The target is a helix-turn-helix transcriptional regulator from Erysipelotrichaceae.

Target sequence: MTQQKGGYMKVDVDKLNEEIQKKEWSINELAKHSGVDKSTISRLLNGRSCSVATAQSLVSALGISSKKAGSIFFGN

Starting antibody Fv, numbered sequentially along each chain: VH: QVQLVQSGAEVKKPGASVKVSCKAFGYTFTDYYMHWVRQAPGQGLEWVGWIDPEEDLARYAQKFQGRVTMTRDTSISTAYMELSRLRSDDTAVYYCARGHKIGSTDGGGYWGQGTMVTVSS VL: DIQMTQSPSSVSASVGDRVTIACQASQSVFKFLNWYQQRPGKAPQLLIYKANNLQSGVPSRFSGSGSGTDFTLTINSLQPEDFATYYCQQYLSLPYTFGGGTKLEIK

Predicted complex (target, then binder):
């Protein structure tokens, strides 16, 4: 139950960035593959929380397992 | 308690290969990326690459692509870096360094003692 | 590649002084920046991670600040063991890159 509609999730930005770098993607490429705006991704990398929908889009684009996704995107 | 212990110094001729080992102690080896960084005599630090020891997946700086291979043996908590087709400008101290893990109070950043690799004819 | 420019390249200071070392990235690295200390003949040691987080066991006289492209390491009340070379490193984008280093020497 790590995904909540309308809720916000905390983000481990170091782990998120490691997954992005495993893909060898830029922020622009992540935006393109995930459909998440570059500005939203930039705010996440600055330590802001994200919506459940945004987390799901990033997890799907990055091909992250359910276990690893829970360690990157988590509730309070 | 976290400790990274590297293999001993190596002297090689141009064109040869070298394989440096880095044995990890005091933590769960597969929870952290292992980085390799080198330092030529009297010079600064240069990142060579990293390996995710859980997934056995490595990424390298472009200048080393095709010459470097990073591997690991999880049964003995050991990472390896192999550099082939050595040149004199590969002469450097090679360090392994453990990355950061979220939820850890140590912040990561532990380094091995370094392995001197000298490439000379 | 993201270029990391450190300044100054060297600084002379006395025990008890406050020293500030700057690091500039060629493009935003957000807070993905580390600071390392390297004593002669030794491996580097992490001081600050994520721009402003003090590594465990590092004295509180060390601090980091900044975000984006401009970062600062500050050492308050220098001690004899602080005379070393300091490096910044960005870890946003591969290849991870280091600044050229700042050698801190006793005056």

All structures and binding outcomes here are computed predictions, not measurements.

## Step 1

Problem: How does binding change with Y to N at heavy position 33 and S to Q at light position 93?

Solution: It is predicted to tighten. Heavy N33 loses tyrosine's packing on target E18 and K22 and its hydrogen bond to K22, while light Q93, like serine, only grazes target Q21. These contacts do not explain the gain. Only improvements are carried forward, so this variant becomes the parent sequence.

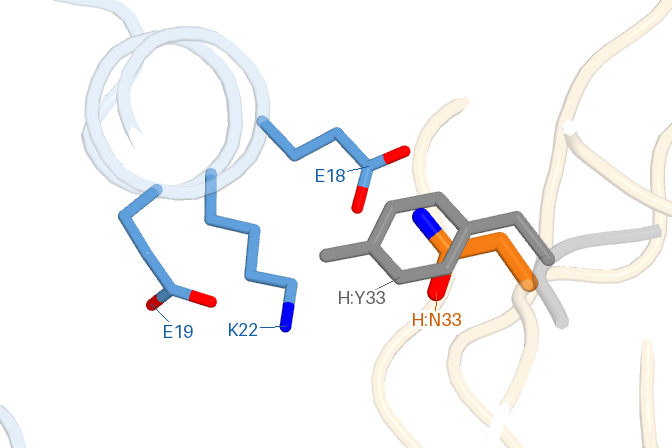
Y (gray) to N (orange) at heavy position 33, with target E18, E19 and K22 (blue). Here and below, any dashes link polar atoms that lie close in one sampled model; the text follows the consensus of the predictions, so the two can differ.

## Step 2

Problem: Is N to Y at heavy position 33 an upgrade or a downgrade?

Solution: A predicted upgrade. Tyrosine packs against and hydrogen-bonds to target E18, which asparagine scarcely reaches. The new parent sequence differs from the start only by light Q93, suggesting that this mutation drives the earlier gain.

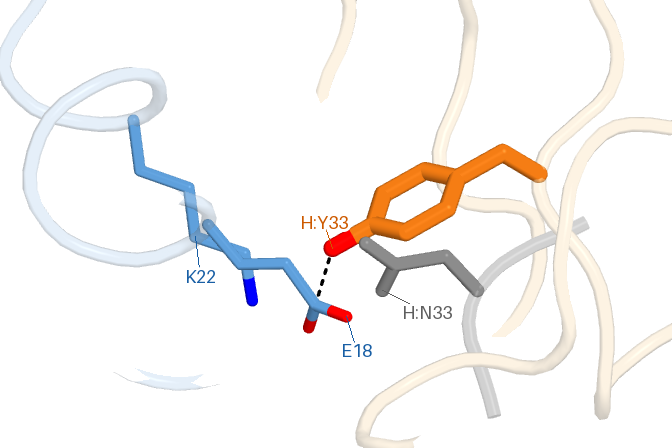
N to Y at heavy position 33, with target E18 and K22.

## Step 3

Problem: Would K to G at heavy position 101 with F to Y at light position 30 be a setback?

Solution: Yes, predicted binding worsens. Heavy position 101 makes little contact either way. Light Y30 trades packing on target N46 for I27, the binder shifts, and light K50 loses its salt bridge to target D14.

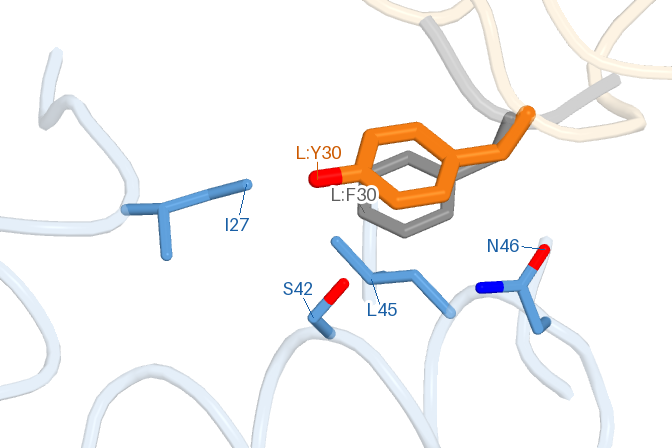
F to Y at light position 30, with target I27, S42, L45 and N46.

## Step 4

Problem: Is binding preserved, improved or reduced following G to W at heavy position 103 and L to N at light position 92?

Solution: Greatly reduced, by prediction. Heavy position 103 loses its backbone hydrogen bonds to target K15 and E18, perhaps because they need glycine's flexibility. Light N92 still hydrogen-bonds to target N17 and Q21.

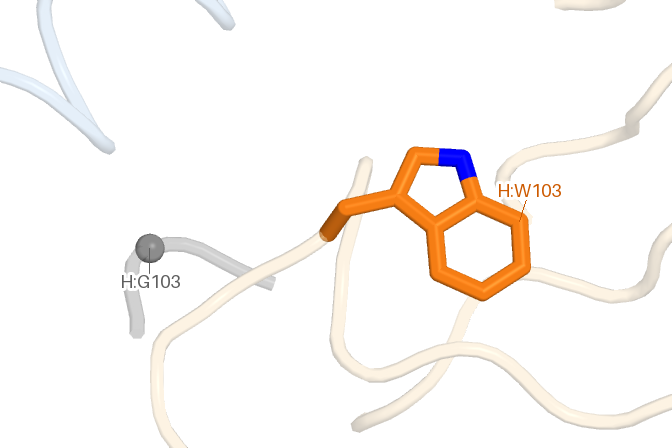
G to W at heavy position 103, with the old binder overlaid on the new pose.

## Step 5

Problem: Do I to L at heavy position 102 and L to W at light position 92 enhance binding?

Solution: No, modelled binding falls sharply. Heavy position 102 stays peripheral. Light W92 keeps its backbone bonds and adds packing on target N17, I27 and L45, but its bulk may disturb neighbors: light Y91 loses its bond to target Q21.

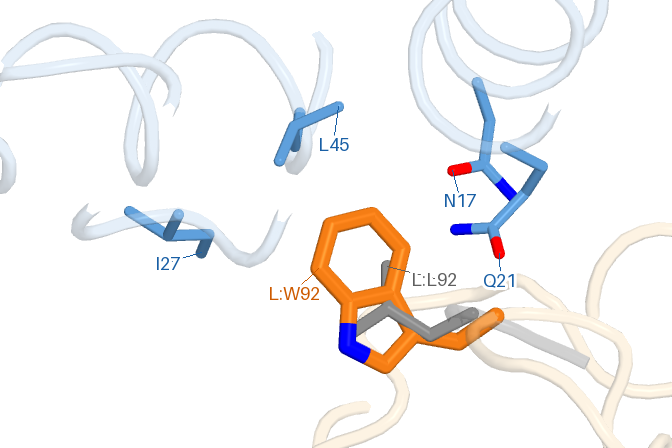
L to W at light position 92, with target N17, Q21, I27 and L45.

## Step 6

Problem: How does binding change with T to R at heavy position 105, plus light F to I at 32, K to E at 50 and Q to L at 93?

Solution: It is predicted to be far weaker. Heavy R105 gains salt bridges to target D12 and D14, but light E50 replaces a salt bridge with negative charge beside those same aspartates, a likely penalty. Light I32 still packs, light L93 hardly engages, and the pose moves.

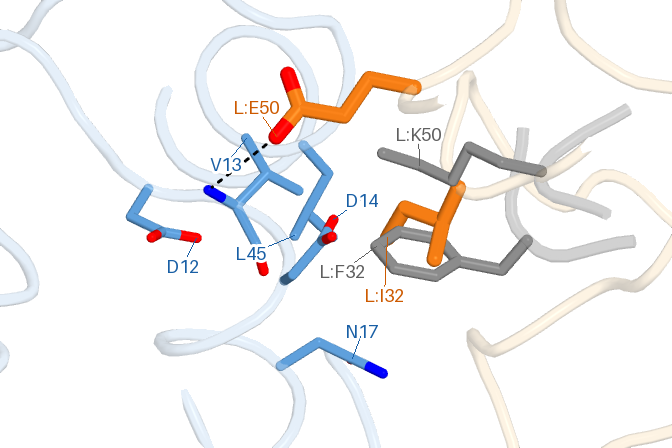
Light F to I at 32 and K to E at 50, with target D12, V13, D14, N17 and L45.

## Step 7

Problem: Is F to Y at light position 30, alone, an upgrade or a downgrade?

Solution: A computed downgrade. Tyrosine keeps packing against target S42 and L45 and adds a hydrogen bond to S42, but loses N46. The new bond may not repay that loss.

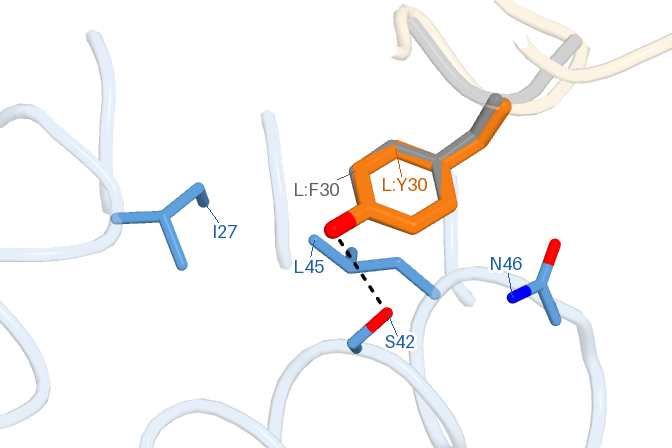
F to Y at light position 30, with target I27, S42, L45 and N46.

## Step 8

Problem: Would L to I at heavy position 57 with L to M at light position 92 set the binder back?

Solution: Yes, predicted binding worsens greatly. Heavy I57, branched nearer the backbone, loses leucine's packing on target K22. Light M92 keeps its backbone bonds, but light Y91 and Y96 lose their hydrogen bonds to target Q21.

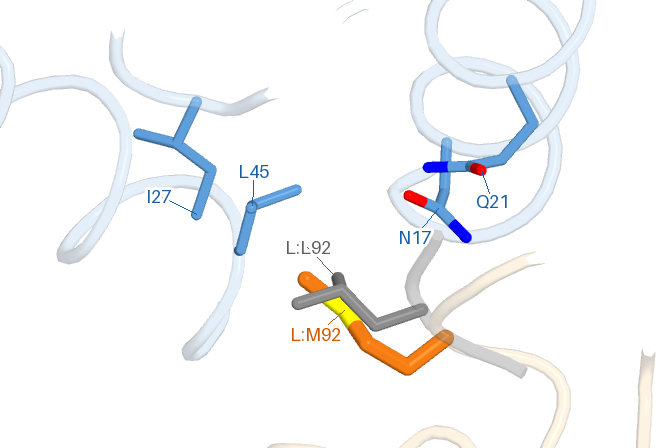
L to M at light position 92, with target N17, Q21, I27 and L45.

## Step 9

Problem: Is binding preserved, improved or reduced following heavy Y to S at position 33 and T to L at 105, plus light F to L at 32 and Y to A at 91?

Solution: Much reduced, in the model. Heavy S33 scarcely reaches target E18, heavy L105 leaves target D14, and light A91 loses the backbone bond to target Q21. Light L32 retains its packing, but the binder repositions, possibly because three aromatic rings are gone.

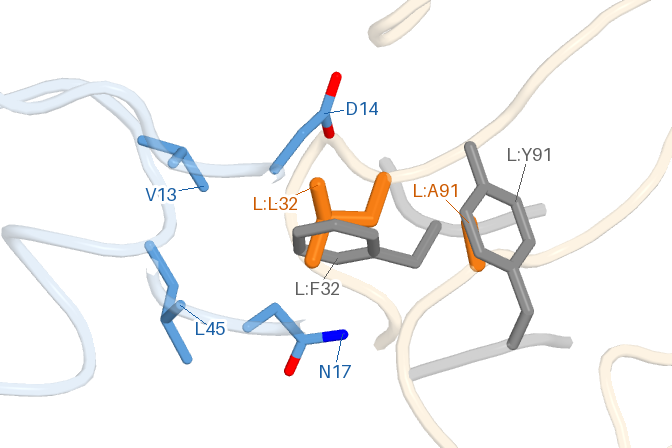
Light F to L at 32 and Y to A at 91, with target V13, D14, N17 and L45.

## Step 10

Problem: Do heavy E to D at position 55 and L to H at 57, plus light L to E at 92 and Y to D at 96, enhance binding?

Solution: No, predicted binding drops steeply. The original residues engage target K22, K68, N17 and Q21. The variant cannot be placed reliably, so its contacts are unknown.

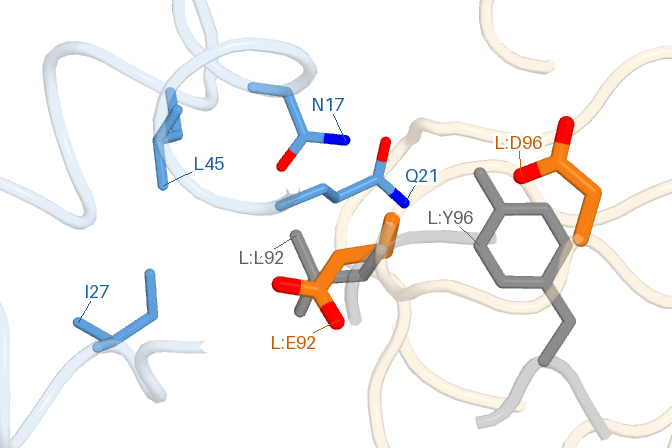
Light L to E at 92 and Y to D at 96, with target N17, Q21, I27 and L45.

## Step 11

Problem: With N to T at light position 52, how does binding compare with the parent sequence?

Solution: It is predicted to be about the same, probably because neither residue steadily contacts the target. The mutation is not kept.

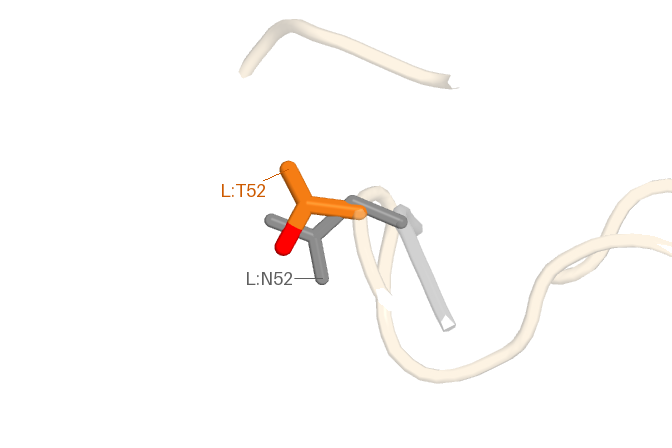
N to T at light position 52.

## Step 12

Problem: Is H to Q at heavy position 100 with F to L at light position 30 an upgrade or a downgrade?

Solution: A large predicted downgrade. Heavy Q100 loses a glancing contact with target E18. Light L30 holds target L45 but not S42 or N46, suggesting that spanning this patch takes a ring.

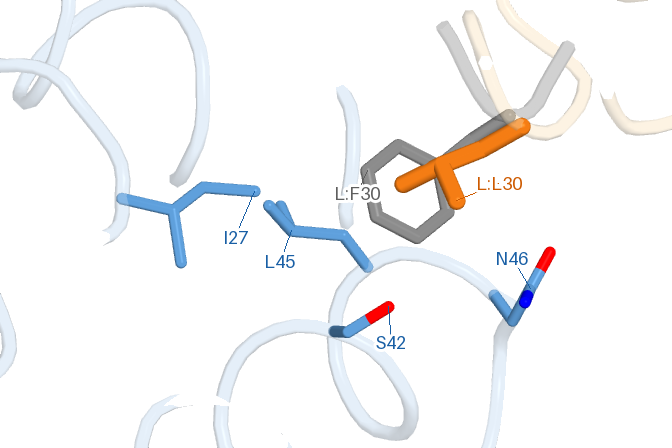
F to L at light position 30, with target I27, S42, L45 and N46.

## Step 13

Problem: Would Y to E at heavy position 33 be a move backward?

Solution: Yes, computed binding is far worse. Packing and a hydrogen bond with target E18 give way to neighboring negative charges. Repulsion would explain why glutamate costs more than neutral asparagine.

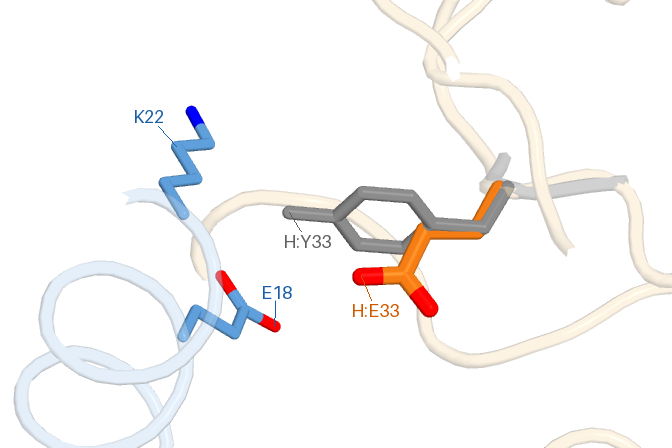
Y to E at heavy position 33, with target E18 and K22.

## Step 14

Problem: Is binding preserved, improved or reduced following the heavy mutations E to D at position 54, H to S at 100, G to S at 103 and T to P at 105?

Solution: Reduced, by prediction. Heavy S100 gains a hydrogen bond to target E18, but heavy S103 loses glycine's backbone bonds and heavy P105 loses packing on target D14. Those losses plausibly dominate. Heavy position 54 has no stable contact either way.

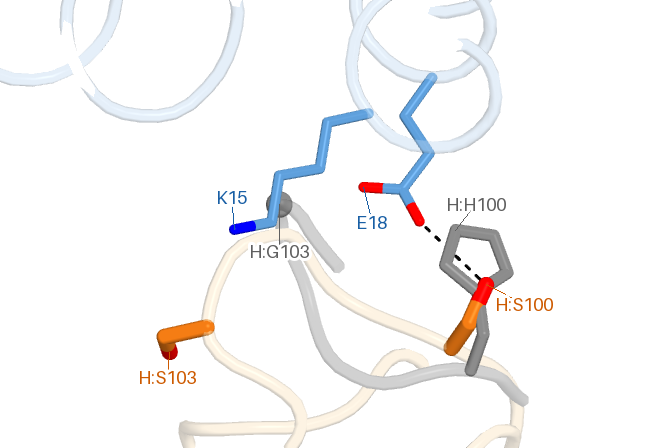
Heavy G to S at 103 and H to S at 100, with target K15 and E18 and the old binder overlaid on the new pose.

## Step 15

Problem: Do heavy H to P at position 100 and G to R at 103, plus light F to L at 30 and Y to F at 91, enhance binding?

Solution: No, they greatly reduce predicted binding. Both heavy positions disengage, light L30 again holds only target L45, and light F91 loses the backbone bond to target Q21. No single mutation can be blamed.

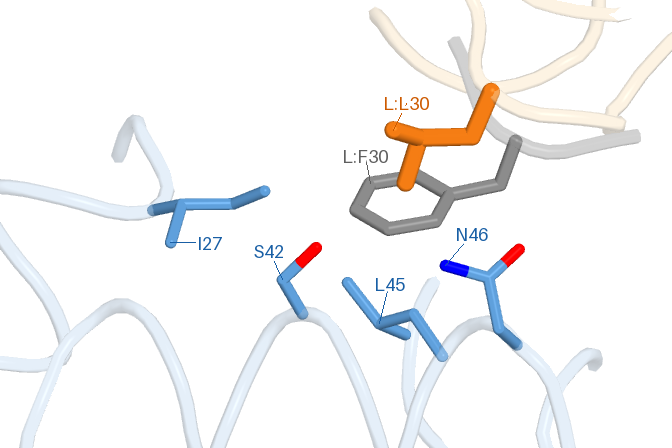
F to L at light position 30, with target I27, S42, L45 and N46.

## Step 16

Problem: How does binding change with heavy D to N at position 52, E to D at 54 and I to S at 102, plus light F to Y at 30?

Solution: It is predicted to tighten. Heavy S102 hydrogen-bonds to target E18, which isoleucine only brushes, and light Y30 bonds to target S42. Heavy N52 gives up a salt bridge to target K22, while heavy D54 stays unengaged. Since light Y30 alone is unfavorable, the heavy mutations probably supply the gain, perhaps through serine's hydroxyl. All four enter the parent sequence.

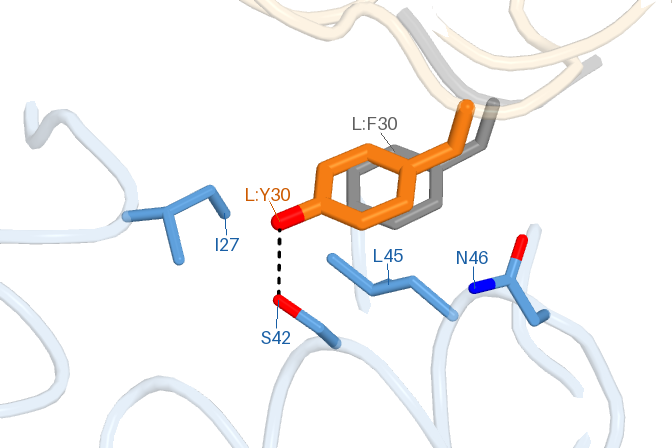
F to Y at light position 30, with target I27, S42, L45 and N46.

## Step 17

Problem: Is E to Y at heavy position 55 an upgrade or a downgrade?

Solution: A severe predicted downgrade. Neutral tyrosine loses the salt bridges to target K22 and K68, the likely cause, and heavy S102 loses its bond to target E18.

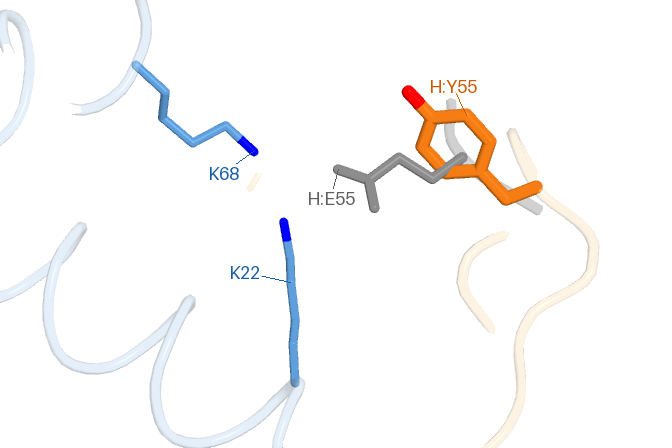
E to Y at heavy position 55, with target K22 and K68.

## What the predictions favor

The best design comes from step 16 and is predicted to bind far better than the start. It carries heavy N52, D54 and S102 with light Y30 and Q93.

Final sequence: VH: QVQLVQSGAEVKKPGASVKVSCKAFGYTFTDYYMHWVRQAPGQGLEWVGWINPDEDLARYAQKFQGRVTMTRDTSISTAYMELSRLRSDDTAVYYCARGHKSGSTDGGGYWGQGTMVTVSS VL: DIQMTQSPSSVSASVGDRVTIACQASQSVYKFLNWYQQRPGKAPQLLIYKANNLQSGVPSRFSGSGSGTDFTLTINSLQPEDFATYYCQQYLQLPYTFGGGTKLEIK

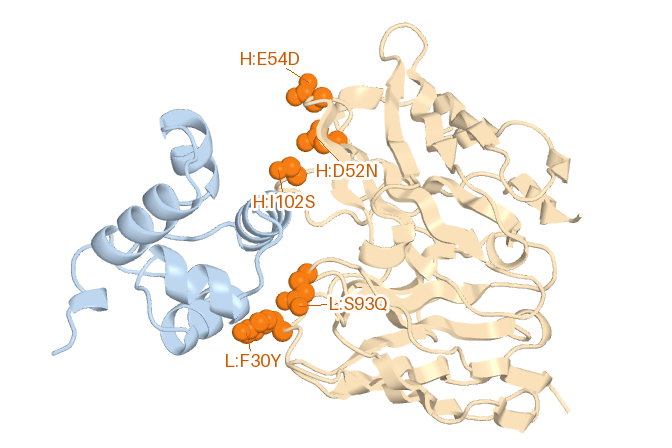
The final complex, target pale blue and binder pale orange, with side chains that differ from the start as orange spheres.

On the heavy chain, the predictions favor hydrogen-bond donors facing target E18: tyrosine at 33 and, less certainly, serine at 102. They also favor glutamate at 55 for target K22 and K68 and, judging from combined mutations, leucine at 57 and glycine at 103. Heavy R59 pairs with target E24 but is untested.

On the light chain, they favor glutamine at 93 and, more tentatively, aromatic rings at 30 and 32 against target L45 and V13, with lysine at 50 beside target D14. Light Y91 and L92 hold target N17 and Q21 through their backbones, and light Y96 adds a hydrogen bond to Q21.

They disfavor acidic residues beside target E18 or D14, loss of the charge at heavy position 55, and replacement of light L92, where every variant tried fares far worse, though always alongside other mutations.